Substitutions in a minibinder against a bacterial pentapeptide repeat protein

The surface covered by the binder was made mostly of loops, with a spread of acidic side chains beside a small hydrophobic patch. It belonged to a bacterial pentapeptide repeat-containing protein, and the binder was a 78-residue minibinder that lay against it with two helices. All structures and binding effects described here were predicted, not measured.

Target sequence: MADRKHGMPAPPTETTVRSADWDGRDLTGETYRRVLFVDVDMTELINRGSSFEECSFRNVRFNVSEHEDALFLNCTFSRCSFFDATFKGCKLTGSMFDGCSYGLLKVDGGDWSFVGLPGADLRGSALHGVRLREADLTGVRLEGAEVRRCDLSGAWLHSADLTGCDLRGSDLGDLDPHTVKLGKAVIDPYQATVVATALGLEVRA

Starting binder sequence: DDDDEEIAEVVEYYANRMLDLVDRIKRNRRRNGDSEEALYENRKLRKRLRRAQQRLRRYLRKNGGIDFDYDFEDLLDD

Predicted starting complex, target first:
């Protein structure tokens, strides 16, 4: 977080949860606002409908955690692990990720609009039916990943590597094919016409 | 090749996780016996053990690996 006025150092939070063992914990309908989580183990956390608003997560393990209908609004994730984590129907609007790992990450539905994932290594991940409007995906590694039926309107994809990525069903209308690697990406015939048009080709029946 | 290395890392992660869960169940039995709290905790740990095993088996099936033929719940036999 940026520095605060009057010389206060960042990050400004109201409470801190440090070195807590939340391994295997069940969270249902809990609300956390402006909490700093540092070195917390959330491995196999089962999270149903909890809200994290303006929270910061530093060096938190979300390995094999399951999140359904949860909110992570305007949160910051620094050096967190999401190995084999699952997000279903979650809203992560405005959240930022830095230095995280995402092995086998699965996202099914939900709203990830305006998230910051610059340079994220998302190889092997599966994003299905996700709203990613205006997301910062600059330089992301998505080789061989699945990005199916996603809304990428306004997403920033400059320098992204989509080599071998399965893109079927995703809205590619705003994708500039000149700015990304697309070799062997899997698309459907409708998307082929969208990409060809973006390259300046004229498609006729 | 990189795909084989990934499979090995995933198998190692889940094998270690399941062994840890088995150990926690055994320790809880030894330390806390049959209290309601201990039985509830062990039921929860067993569910997590089965879920971890199911995730590994699903991963291997999807990624061309050999189906895992060992059942980690067998380590809980007396």
């Amino acid at each position: 977080m940026a520095d605060r006025k009057h010389g206060m150092p960042a990050p400004p939070t109201e409470t801190t949860v440090r070195s807590a063992d939340w391994d295997g914990r069940d969270l249902t309908g809990e609300t956390y606002r402006r909490v700093l989580f540092v070195d917390v183990d959330m491995t196999e956390l089962i999270n149903r409908g909890s809200s994290f608003e303006e929270c910061s997560f530093r060096n938190v393990r979300f390995n094999v955690s399951e999140h359904e209908d949860a909110l992570f609004l305007n949160c910051t994730f620094s050096r967190c692990s999401f190995f084999d984590a699952t997000f279903k129907g979650c809203k992560l609007t405005g959240s930022m990720f830095d230095g995280c790992s995402y092995g086998l990450l699965k996202v099914d539905g939900g709203d990830w609009s305006f998230v910051g994932l610059p340079g994220a290594d998302l190889r092997g991940s599966a994003l299905h039916g996700v709203r990613l409007r205006e997301a910062d995906l600059t330089g992301v590694r998505l080789e061989g990943a699945e990005v199916r039926r996603c809304d990428l309107s306004g997403a920033w994809l400059h320098s992204a590597d989509l080599t071998g990525c399965d893109l079927r069903g995703s809205d590619l209308g705003d994708l500039d094919p000149h700015t990304v690697k697309l070799g062997k990406a899997v698309i459907d015939p409708y998307q082929a016409t969208v990409v060809a048009t973006a390259l300046g080709l004229e498609v006729r029946a | 090749d990189d795909d084989d290395e990934e499979i090995a890392e995933v198998v190692e992660y889940y094998a270690n996780r399941m062994l840890d869960l088995v150990d926690r169940i055994k320790r809880n039995r030894r330390r806390n016996g049959d209290s309601e709290e201990a039985l509830y905790e062990n039921r929860k740990l067993r569910k997590r053990l089965r879920r971890a095993q199911q995730r590994l088996r699903r991963y291997l099936r999807k990624n061309g690996g050999i189906d895992f033929d060992y059942d980690f719940e067998d380590l809980l036999d007396d």

At the start, Val10, Tyr13 and Tyr14 on the binder's first helix and Tyr59 on its second covered the patch formed by target Val64, Phe83 and Leu104. Arginines from both helices formed salt bridges with target Asp23, Glu44, Glu66 and Asp84. Each candidate was made from the best design so far, the parent, and compared with it.

The first candidate, R17H, replaced a first-helix arginine that paired with target Asp23 and Glu44. Predicted binding was essentially unchanged. His17 hydrogen-bonded to Glu44 and binder Tyr13 gained contact with target Asn63, which may have offset the lost salt bridges.

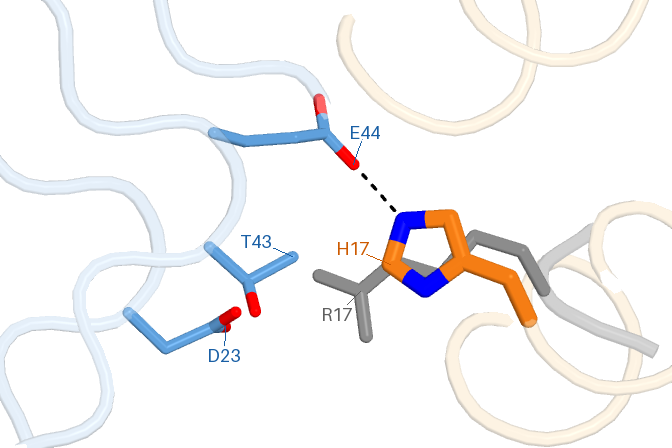
R17H, with the old side chain in gray, the new one in orange, and target Asp23, Thr43 and Glu44 in blue. In every panel, a dashed line is a polar contact in that particular model; the description keeps to bonds found in a majority of the models.

Y14W enlarged a ring that rested on target Val64 and Phe83 and hydrogen-bonded to Asp84. Computed binding went down sharply, and the binder could not be placed reliably. Tryptophan lacks the tyrosine hydroxyl and was perhaps too bulky for this site.

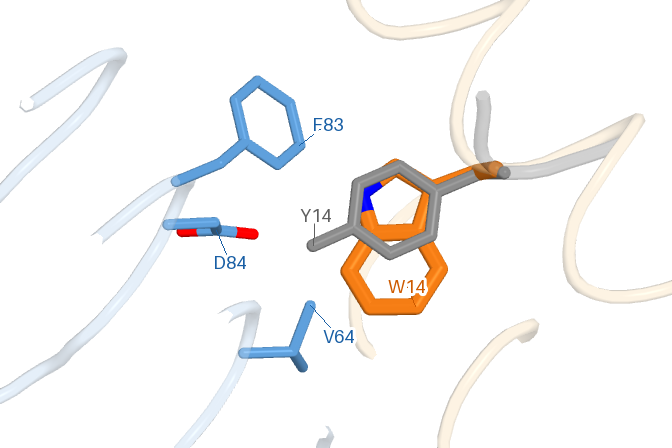
Y14W beside target Val64, Phe83 and Asp84.

N28S shortened a first-helix residue with no lasting target contact. It was predicted to be neutral. The serine also stayed off the interface, although binder Arg48 lost its packing against target Gly24.

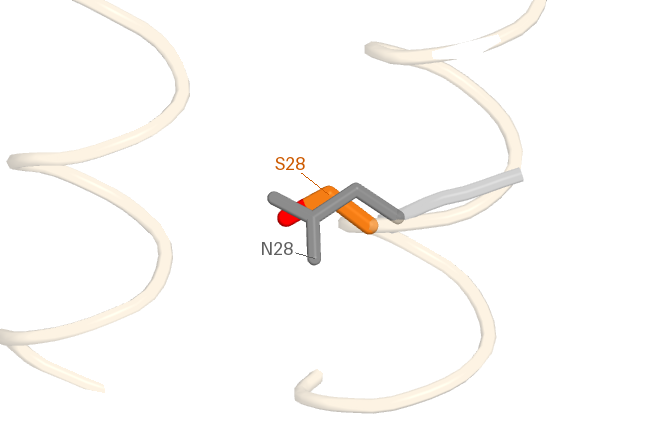
N28S, with no target residue close enough to draw.

F68L altered a binder loop residue that likewise did not engage the target. Computed binding stayed about level, presumably because the leucine had no part in the interface either.

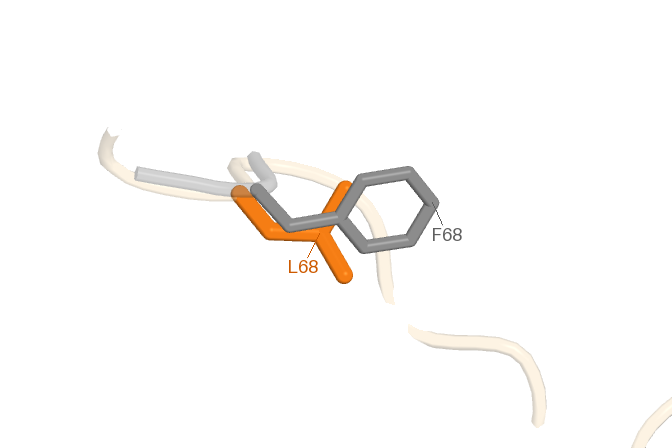
F68L, with no target residue in drawing range.

R55F replaced a second-helix arginine that lay against target Val64, paired with Glu66 and Asp84, and hydrogen-bonded to the Asp84 backbone. Predicted binding was reduced. The ring reached target Leu104, while binder Tyr14 and Arg48 lost some packing. A hydrophobic contact apparently could not repay the loss of charge pairing.

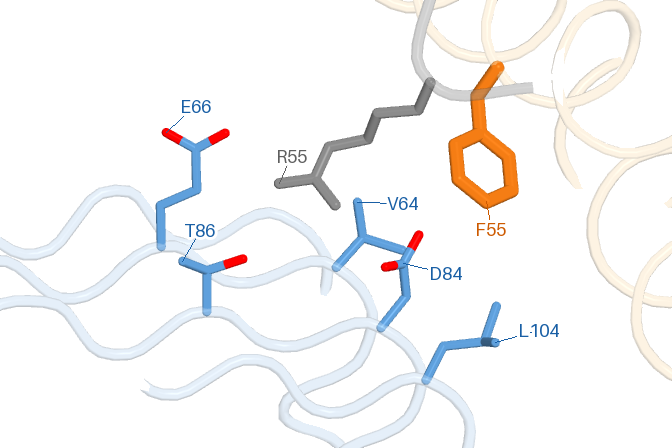
R55F among target Val64, Glu66, Asp84 and Leu104.

R55Q put a neutral amide in place of the same salt-bridging arginine. This candidate was predicted to bind more weakly. Gln55 only grazed target Val64 and Glu66, suggesting that polarity without charge was not enough.

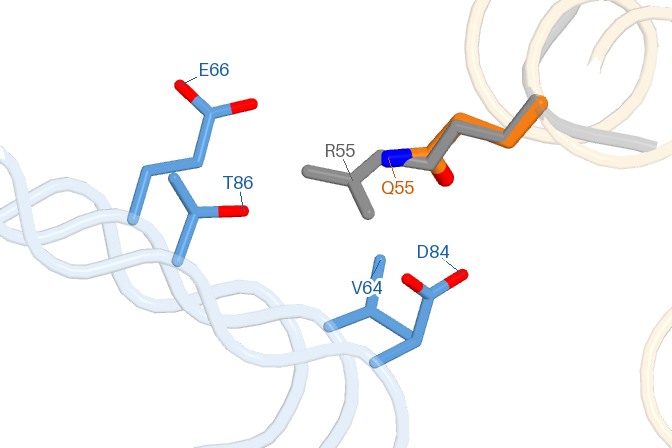
R55Q near target Val64, Glu66 and Asp84.

Y14I and R55W together changed two residues that each touched target Val64 and Asp84. The candidate was far inferior by the score and gave no trustworthy complex. Both removed groups that had bonded to Asp84, but their effects could not be separated.

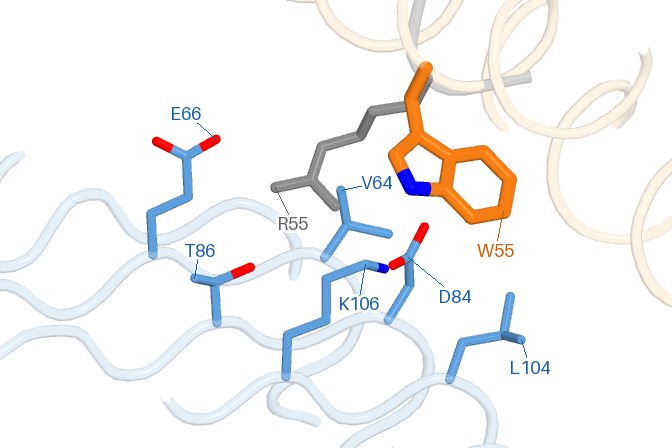
R55W, laid onto the parent's pose, with target Val64, Glu66, Asp84 and Leu104.

R17L exchanged the arginine bridging target Asp23 and Glu44 for a hydrophobic residue. The substitution was predicted to be neutral. Leu17 only brushed Glu44, while binder Tyr13 left target Val64 to pack against Asn63 and hydrogen-bond with it. As with histidine, this neighbor may have compensated.

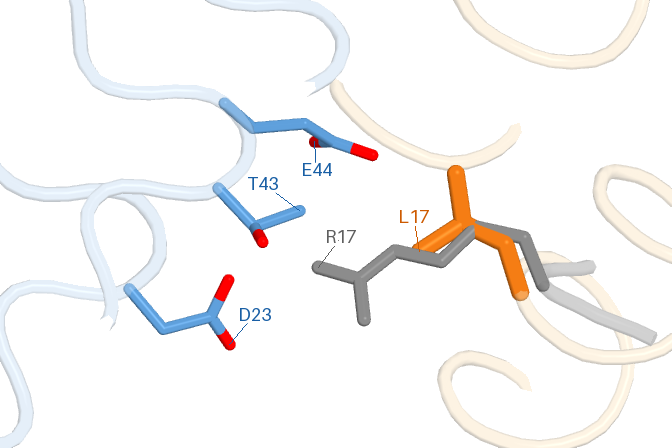
R17L beside target Asp23, Thr43 and Glu44.

E6D shortened a first-helix glutamate that just reached target Leu104. Predicted binding was about the same. Asp6 held no persistent contact, so that light touch had probably contributed little.

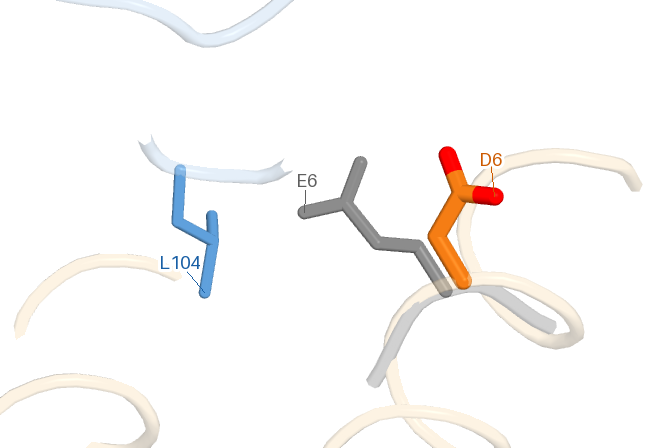
E6D near target Leu104.

K44I replaced a second-helix lysine that skimmed target Gly24 and Asp26. Computed binding went down steeply, leaving no dependable placement of the binder. Such faint contacts did not explain the loss, though longer-range attraction to the acidic surface may have mattered.

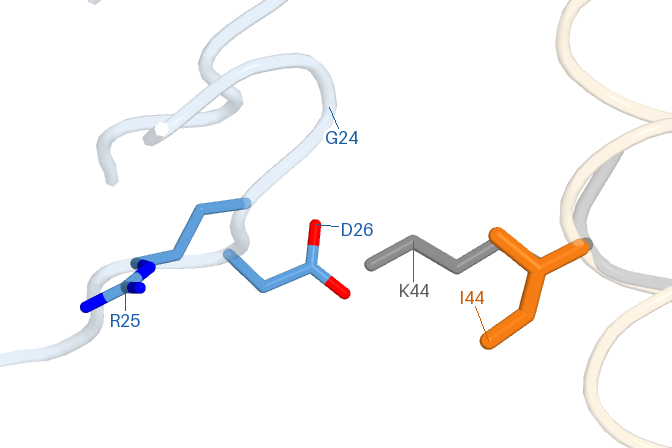
K44I, laid onto the parent's pose, with target Gly24, Arg25 and Asp26.

R55Y put a phenol where arginine had paired with target Glu66 and Asp84. It was predicted to be strongly deleterious, and no reliable complex emerged. Lost charge was again a likely cause, although it did not explain why tyrosine fared worse than phenylalanine.

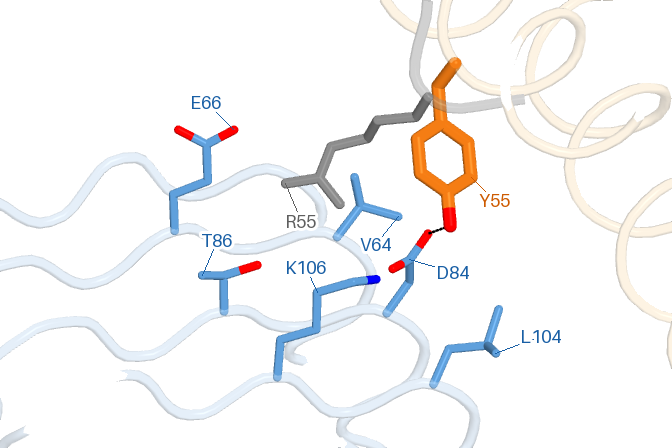
R55Y among target Val64, Glu66, Asp84 and Leu104.

R48Y changed a second-helix arginine that lay over target Gly24 and formed salt bridges with Asp23 and Glu44. Predicted binding was greatly reduced, with the binder's position left uncertain. A rigid, neutral ring probably suited this acidic corner poorly.

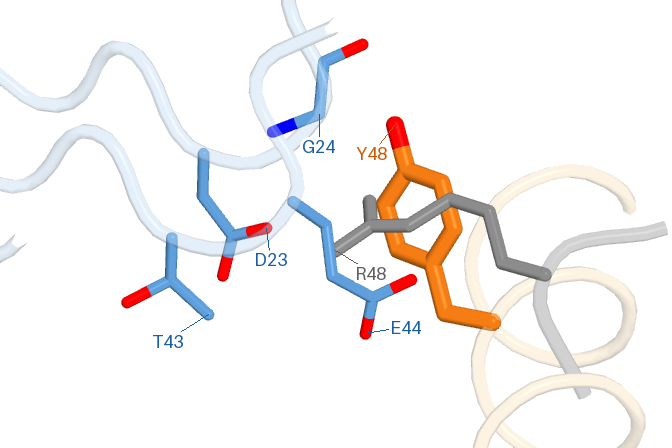
R48Y beside target Asp23, Gly24 and Glu44.

Y13E, still on the starting design, replaced a ring that packed against target Val64 and Phe83. Computed binding went up, and this candidate became the parent. Glu13 kept contact with Phe83 and hydrogen-bonded to target Asn63, whose amide may have made this edge of the patch a good place for a carboxylate. Binder Arg17 also settled against target Thr43 and Glu44. These gains seemingly outweighed the costs: binder Arg48 lost some packing, Arg55 lost its backbone hydrogen bond, and Asp20 came close to the like charge of target Asp23.

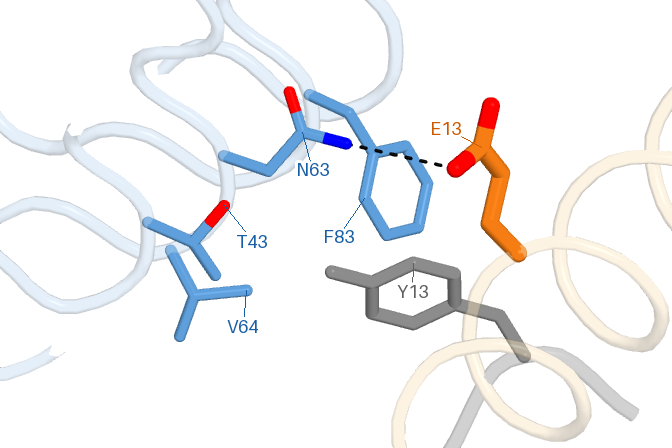
Y13E with target Thr43, Asn63, Val64 and Phe83.

R17Q removed the arginine that now packed against target Thr43 and Glu44 as well as pairing with Asp23 and Glu44. The candidate was predicted to bind far more weakly and could not be positioned with confidence. Histidine and leucine had been tolerated beside Tyr13, so Glu13 may have made the positive charge one helical turn away more important. Glutamine was never tried with Tyr13, however, so that remained an inference.

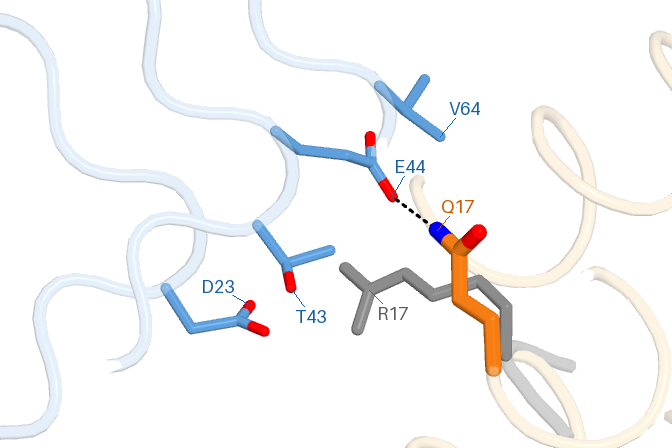
R17Q near target Asp23, Thr43, Glu44 and Val64.

E6M and R55K came together, in a parent where Glu6 grazed target Gly124 and Arg55 paired with target Glu66. Predicted binding was improved, and both were carried forward with Y13E. Met6 lightly touched target Leu104, Arg123 and Gly124. Lys55 paired with target Asp84, while binder Arg51 took up Glu66. Giving each acid its own partner may have helped, as may the new nonpolar side chain, but neither substitution was tested alone.

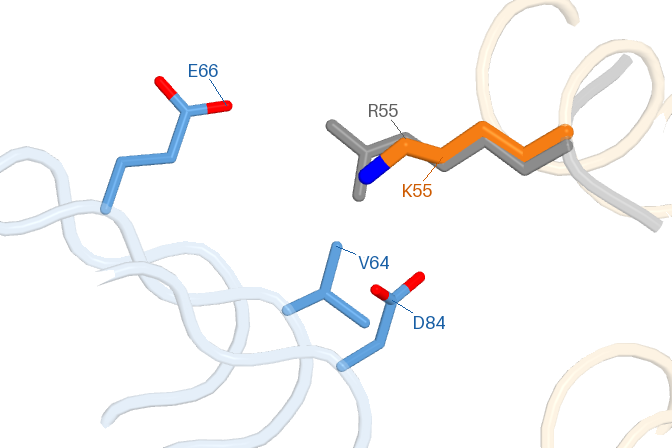
R55K with target Val64, Glu66 and Asp84.

A52V enlarged a second-helix alanine that had no regular target contact. The candidate was superior by the score and became the parent. Val52 only just reached target Glu44, but binder Met6 now packed against target Arg123 and Gly124. Binder Tyr14 traded target Val64 for Leu104, and binder Arg48 lost its salt bridge to Glu44. The benefit was plausibly indirect, with the extra bulk adjusting how the helices sat.

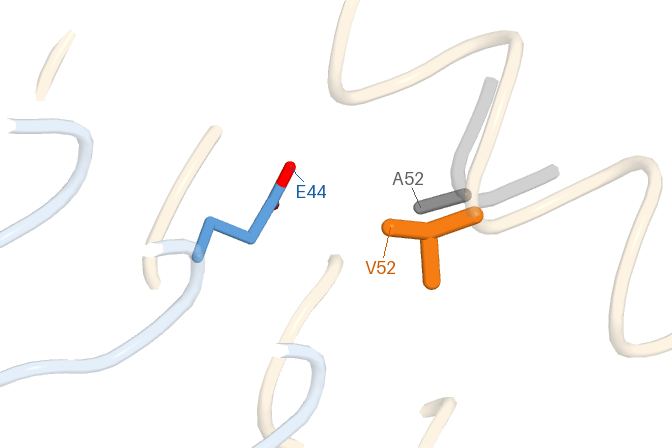
A52V near target Glu44.

E13W and R48Q changed both helices at once. Glu13 had hydrogen-bonded to target Asn63 and touched Phe83, while Arg48 had lain against target Gly24 and Glu44 and hydrogen-bonded to the Gly24 backbone. Computed binding went down, and the parent was kept. Trp13 covered target Asn63, Val64 and Phe83 without the hydrogen bond, and Gln48 hydrogen-bonded to target Asp23 while still touching Glu44. Packing shifted elsewhere too, with binder Tyr14 regaining Val64 at the expense of Asp84 and Leu104. The lost bond to Asn63, the lost positive charge or both could have been responsible.

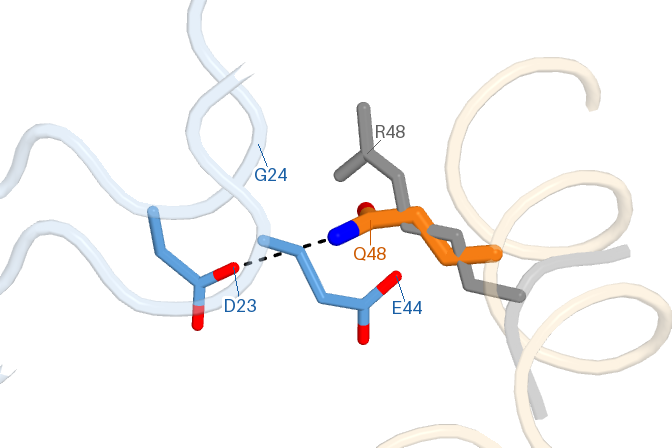
R48Q beside target Asp23, Gly24 and Glu44.

The best design therefore carried E6M, Y13E, A52V and R55K. It was predicted to bind far more tightly than the start, with a confidently modelled interface.

Final binder sequence: DDDDEMIAEVVEEYANRMLDLVDRIKRNRRRNGDSEEALYENRKLRKRLRRVQQKLRRYLRKNGGIDFDYDFEDLLDD

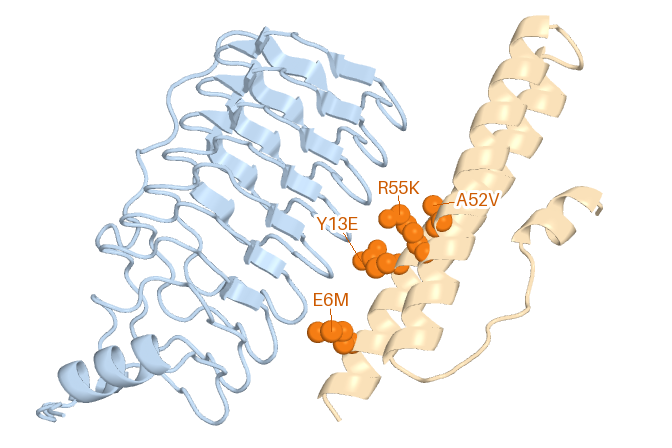
The final complex, with the target in pale blue, the binder in pale orange and the substituted side chains as orange spheres.

Taken together, the predictions favored a binder with a hydrophobic center flanked by positive charge. Binder Val10, Tyr14 and Tyr59 covered target Phe83 and Leu104, with Tyr14 also hydrogen-bonding to Asp84. On one side, binder Arg17, Arg24 and Arg48 faced the acidic cluster of target Asp21, Asp23, Asp41 and Glu44, while farther along binder Arg51 and Lys55 paired with target Glu66 and Asp84. Basic target Arg123 was met instead by binder Asp2 and Met6. Of these, binder positions 2, 10, 24, 51 and 59 were never varied, so their roles rested on modelled contacts alone.

The predictions also favored a hydrogen-bonding glutamate at binder position 13, valine over alanine at 52, and Met6 with Lys55 as a pair. They disfavored tryptophan at 14, aromatic or neutral amide side chains at 55, tyrosine at 48, isoleucine in place of Lys44 and, with Glu13 present, glutamine at 17. The most consistent thing to avoid was stripping positive charge from the second helix where it faced the target's acids.